Mutations in a minibinder against a HutD family protein

The binder covered a surface formed by exposed β-strand edges and neighbouring loops of a HutD family protein from Crenobacter cavernae. All structures and outcomes were computed, so every effect on binding described here is a prediction rather than a measurement.

Target sequence: MEERRRQHAPGRDPPAGADLETFDYRISLANVASDGPFSFFSGVDRTLALITGERDGDGLELSFADSATHHSLTPQSAPLVFAGELAVVSRLTGGPVLDFNVMTRRARCRHRVSELRLTEALTLAHGADTFLLLAAGDACTANDGFRCETLARLDALSLAVPGVLTLTPHGPCRLFRIEILPAGA

Starting binder, 65 residues: MIRVEEDDDEGIVRIVFETEDTLFRLEMALDAEVEVEYDSDRGVLRVRRPSPSVVEATLEGRRRR

In the starting complex, binder strand 5 paired with the target around Ala156 and Ser158, and strand 6 ran along target residues Asp24 to Asn31. Each design introduced binder mutations into the incumbent, the best design up to that point, and was compared with it.

Design 1 carried Ile12→Val, at a strand 2 residue with no consistent target contact. It was less likely to bind, by the model, and could not be placed reliably on the target. The contacts did not explain this loss.

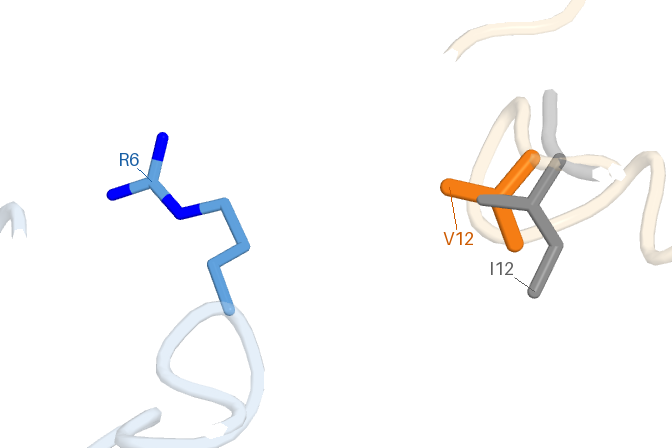
Ile12→Val with target Arg6, showing the old side chain in gray, the new one in orange and the target in blue. Throughout, dashed lines are the polar contacts of just the one model drawn; the description keeps to bonds found in a majority of the models.

Design 2 combined Leu45→Tyr, Ala57→Phe and Gly61→Tyr. The original backbones hydrogen-bonded to target Ala156, Leu29 and the Asp24–Tyr25 pair, respectively. The combination was predicted to be severely damaging, and no dependable complex emerged. Aromatic rings may have crowded the paired strands, although no single mutation could be blamed.

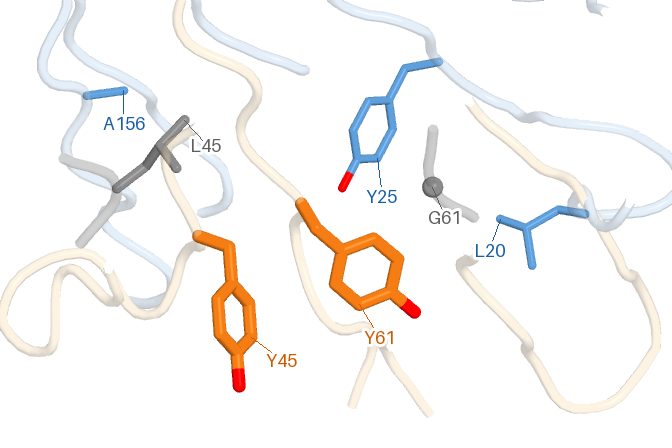
Gly61→Tyr and Leu45→Tyr, overlaid on the earlier pose, with target Leu20, Tyr25 and Ala156.

Design 3 tested Ala57→Ser alone, where strand 6 made its backbone bond to target Leu29. It was inferior by the score, and its position on the target was uncertain. Serine is barely larger than alanine, so its polar hydroxyl was a likelier cause than its bulk.

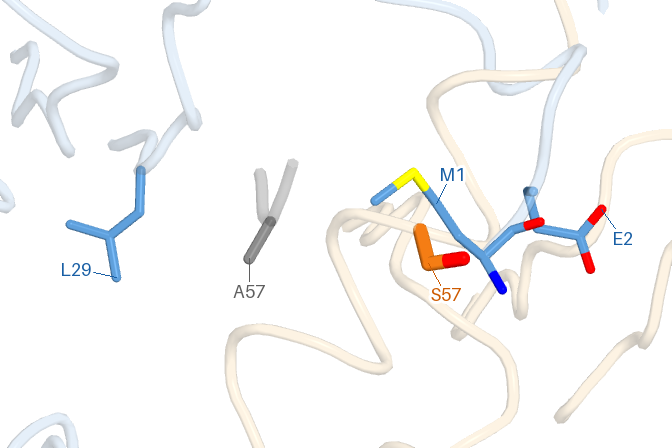
Ala57→Ser, overlaid on the earlier pose, with target Met1, Glu2 and Leu29.

Design 4 introduced Leu30→Arg, Val47→Ile and Val55→Leu. Loop residue Leu30 had no lasting target contact, Val47 in strand 5 grazed target Asp155, and Val55 in strand 6 rested against target His8 while pairing with Asn31. The set was predicted to be advantageous, and this design became the incumbent. Arg30 remained free of the target, Ile47 lightly touched target Arg153 through Asp155, and Leu55 kept the valine's contacts. Binder Arg14 and Arg25 gained packing against target Pro15, while binder Glu56 left His8. The larger aliphatic side chains may have improved the fit, but their contributions were not separated.

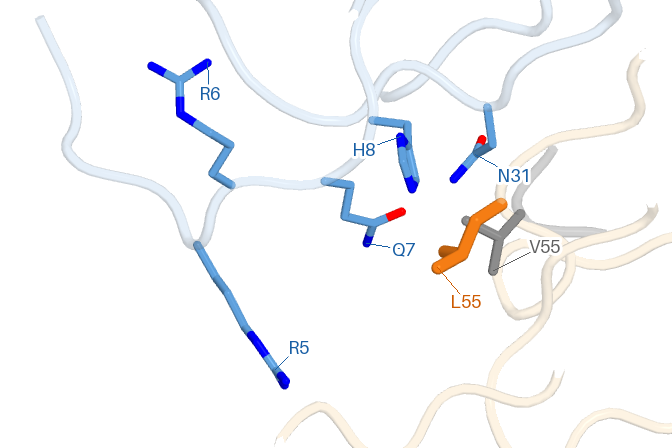
Val55→Leu with target residues Arg5 through His8 and Asn31.

In design 5, Arg42→Trp replaced a loop residue that formed a salt bridge with target Glu149 and a backbone hydrogen bond to the nearby, like-charged Arg147. The model rated it less likely to bind. The tryptophan lay across a broad target patch including Ala142, Cys148, Leu157 and Leu165, but both polar interactions disappeared, and binder Asp39 now sat near Glu149. Added packing apparently could not replace charge complementarity.

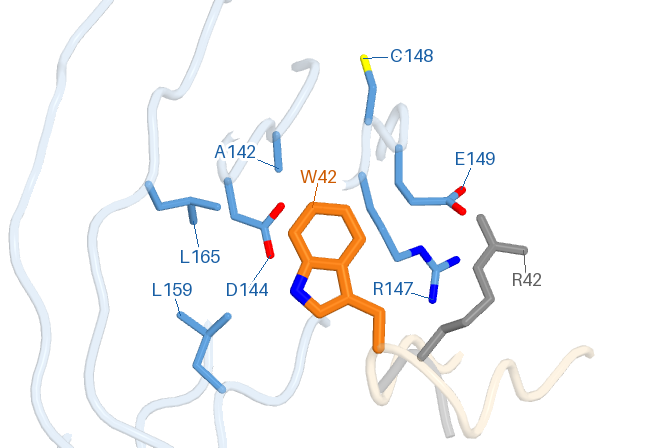
Arg42→Trp with target residues including Ala142, Arg147, Glu149 and Leu165.

Design 6 joined Arg42→Asp with Leu55→Ser and Ala57→Val, altering the salt bridge to target Glu149, the packing against His8 and the residue paired with Leu29. It was far inferior by the score, with no reliable binding mode. Charge repulsion, lost hydrophobic contact and strand crowding were all plausible contributors.

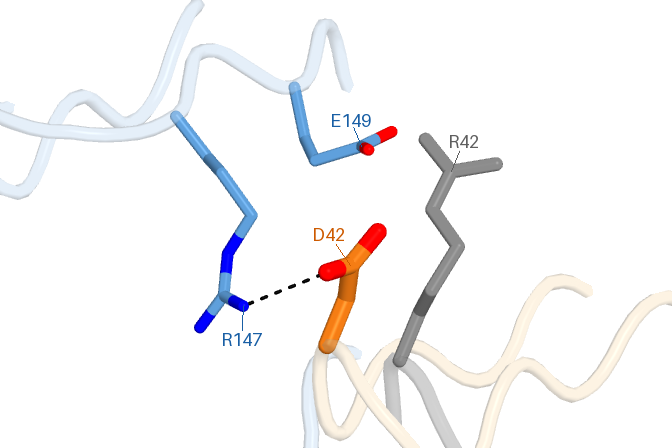
Arg42→Asp with target Arg147 and Glu149.

Design 7 made the mutation Arg48→Phe in strand 5, where the arginine formed a salt bridge with target Asp155. The change was predicted to be damaging. The phenylalanine found no stable partner, and although binder Arg62 gained a hydrogen bond to target Thr22, binder Arg14 left Pro15. The acidic site probably needed a positive partner.

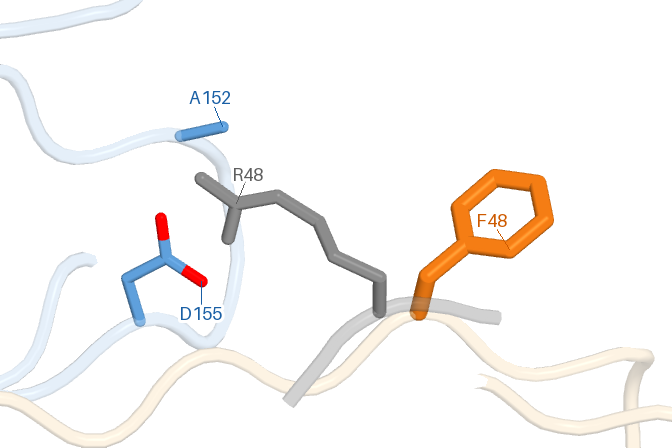
Arg48→Phe with target Ala152 and Asp155.

Thr22→Glu, in design 8, changed a strand 3 residue that only brushed target Tyr25. This design was superior by the score and became the incumbent. The glutamate made marginal contact with target Tyr25 and Phe131, while packing against target Pro15 and Ala30 was lost elsewhere. These contacts offered no clear reason for the gain.

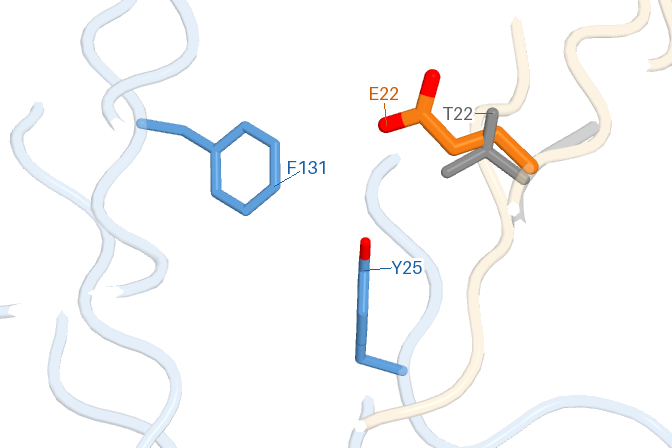
Thr22→Glu with target Tyr25 and Phe131.

Design 9 carried Leu59→Ala. This strand 6 leucine paired through its backbone with target Ile27 and leaned its side chain on Phe131. By the model, the mutant was much less likely to bind. The binder adopted a different pose in which the alanine had no persistent target contact, suggesting that the leucine had served as a hydrophobic anchor.

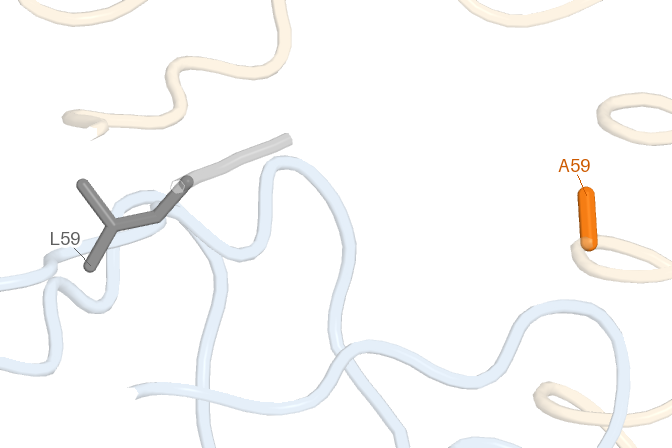
Leu59→Ala, with the old binder overlaid on the new pose and no target residue near enough to draw.

Design 10 substituted the same leucine, beside target Ile27 and Phe131, with Leu59→Val. The predicted damage was again large. The valine retained the backbone bond to Ile27 but no longer reached Phe131, and binder Glu56 regained contact with target Ala30. Together with the alanine result, this implied that the side chain needed leucine's reach as well as its hydrophobicity.

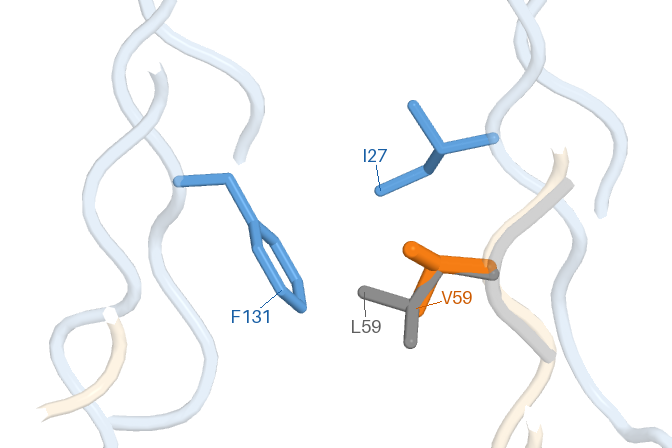
Leu59→Val with target Ile27 and Phe131.

Design 11 reversed a charge with Glu5→Arg, at a strand 1 position that had no regular target partner. It was more likely to bind, by the model, and took over as the incumbent. The arginine hydrogen-bonded to the backbone of target Gly17, binder Ile12 settled against target Arg4, and binder Leu23 met target Asp19 and Leu20. The long hydrogen-bond donor probably helped hold the target's N-terminal loop against the binder.

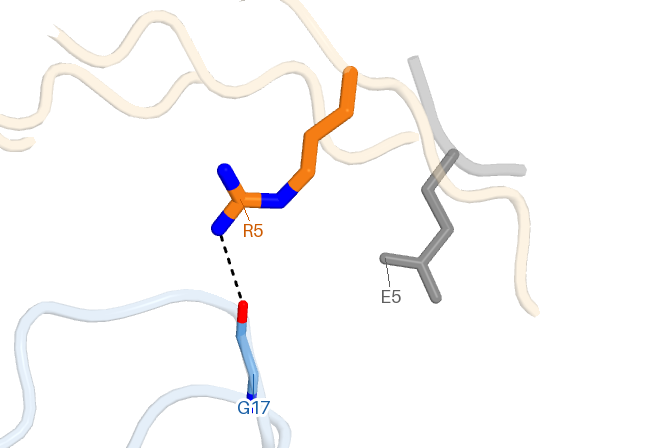
Glu5→Arg, with the old binder overlaid on the new pose, and target Gly17.

Design 12 comprised Glu10→Ala, Glu27→Leu and Arg63→Phe. The glutamates, in a loop and strand 3, lightly touched target Arg4 and His8, respectively. Loop residue Arg63 formed a salt bridge with target Asp129, bonded through its backbone to Asp24, and lay against Cys109, Ile180 and Pro182. The design proved greatly inferior by the score and yielded no trustworthy pose. Removing the salt bridge was a plausible cause, though it was not tested alone.

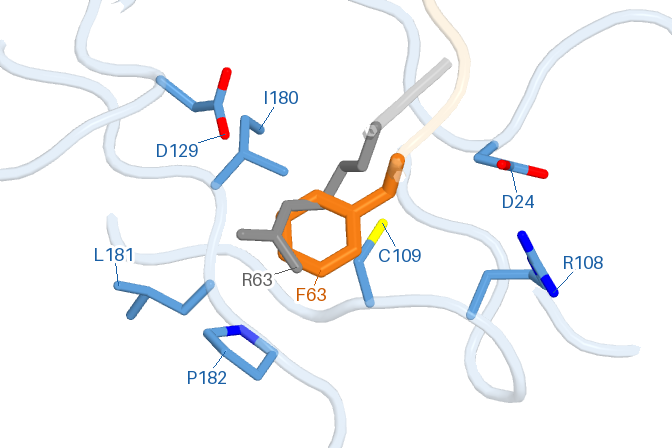
Arg63→Phe with target residues including Asp24, Cys109, Asp129 and Pro182.

Design 13 brought together Glu10→Asp, Arg46→Met and Arg63→Tyr. Glu10 and Arg63 had the contacts just described, while Arg46 in strand 5 bridged target Glu149 and Asp155 and bonded to the Thr150 backbone. The mutations were predicted to be highly damaging. The pose shifted, with Asp10 grazing target Arg5, Met46 contacting target Leu151, Asp155 and Leu157, and Tyr63 keeping much of the arginine's packing. Both arginines' salt bridges vanished, binder Glu22 approached target Asp129, and the bond to target Gly17 broke. Leaving the target's acidic residues unpaired may have outweighed the new packing.

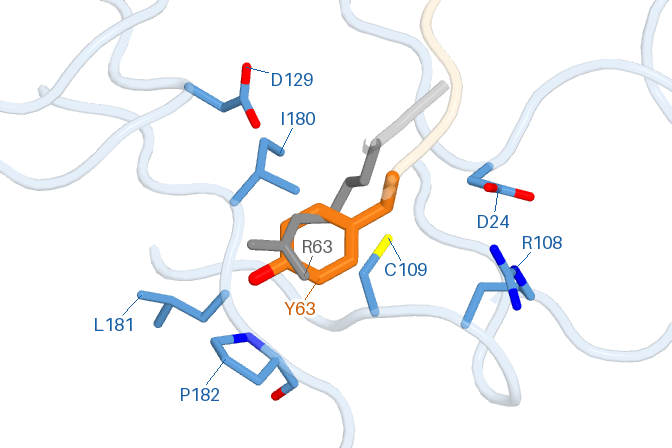
Arg63→Tyr with target residues including Asp24, Arg108, Asp129 and Ile180.

In design 14, Pro50→Tyr altered a loop residue resting on target Leu154. The score placed it below the incumbent. The tyrosine reached target Leu98 as well as Leu154, but binder Ile47 lost its backbone bond to Leu154, and binder contacts with target Gly17 and Arg4 disappeared. The rigid proline may have kept the end of strand 5 in place.

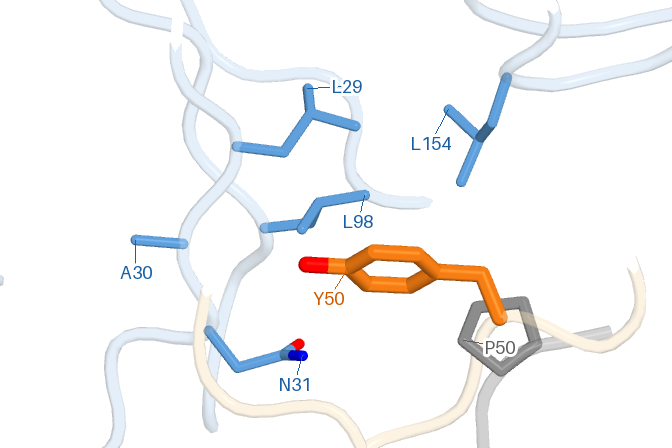
Pro50→Tyr with target residues including Asn31, Leu98 and Leu154.

Design 15 isolated Ala57→Val, at the strand 6 position paired with target Leu29. The model found it far less likely to bind. That backbone bond survived, but the pose moved, breaking hydrogen bonds to target Ala18 and Leu154 and the packing against target Arg4. The branched side chain was probably too bulky, which, with the serine result, pointed to a small nonpolar site.

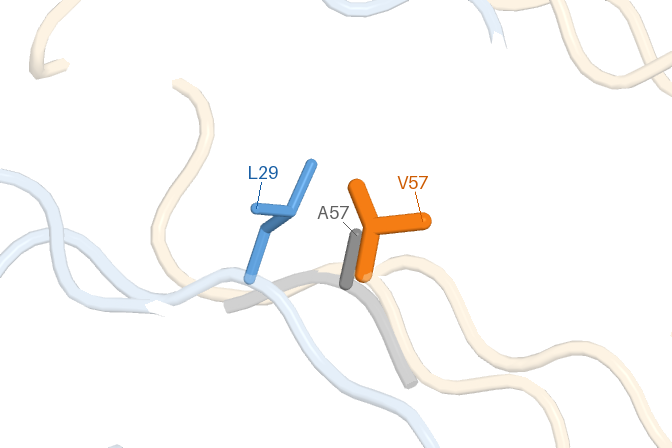
Ala57→Val with target Leu29.

Design 16 contained Arg25→Glu, Gly43→Arg and Ala57→Ile. Arg25 in strand 3 touched target Pro14 and bonded to the Ala18 backbone, while Gly43 and Ala57 paired with target Ser158 and Leu29. Severe damage was predicted. In a displaced pose, Glu25 lost hold of the target, Arg43 paired with target Ala160 instead of Ser158, and Ile57 kept its backbone bond. Several contacts with the target's N-terminal loop also disappeared. Bulk at position 57 could have contributed, but the effects were inseparable.

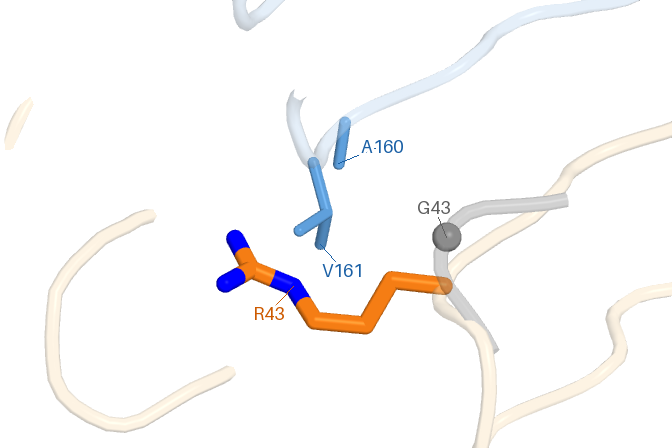
Gly43→Arg, with the old binder overlaid on the new pose, and target Ala160 and Val161.

Design 11 was the best overall, carrying Glu5→Arg, Thr22→Glu, Leu30→Arg, Val47→Ile and Val55→Leu. It was far superior to the starting binder by the score, and its interface was predicted with confidence.

Final binder: MIRVREDDDEGIVRIVFETEDELFRLEMARDAEVEVEYDSDRGVLRIRRPSPSVLEATLEGRRRR

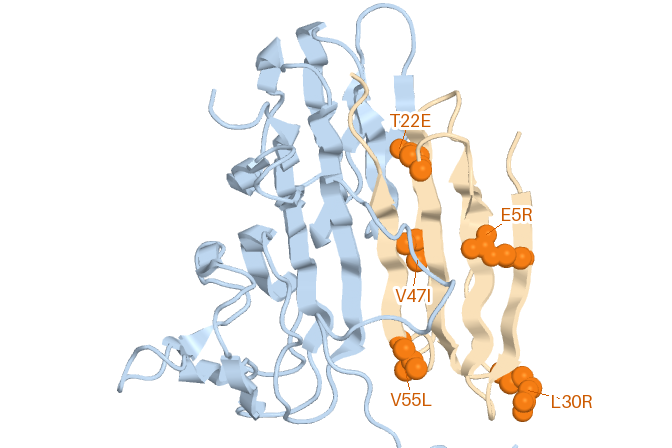
The final complex, with the target in pale blue, the binder in pale orange and the mutated side chains as orange spheres.

The predictions favored a binder that paired its backbone with both target edges, using positions 43, 45 and 47 on one side and 55, 57, 59 and 61 on the other. They favored small, nonpolar alanine at binder position 57, leucine at 59 to reach target Phe131, and proline at 50 against target Leu154. Arginines were preferred at binder positions 42 and 48, facing target Glu149 and Asp155, and at 5, reaching the target Gly17 backbone. Those at 46 and 63 also appeared worth keeping, although the evidence came only from combined mutations. The changes to avoid were enlarging or adding polarity at position 57, shortening the side chain at 59 or 12, and trading salt bridges for hydrophobic contact.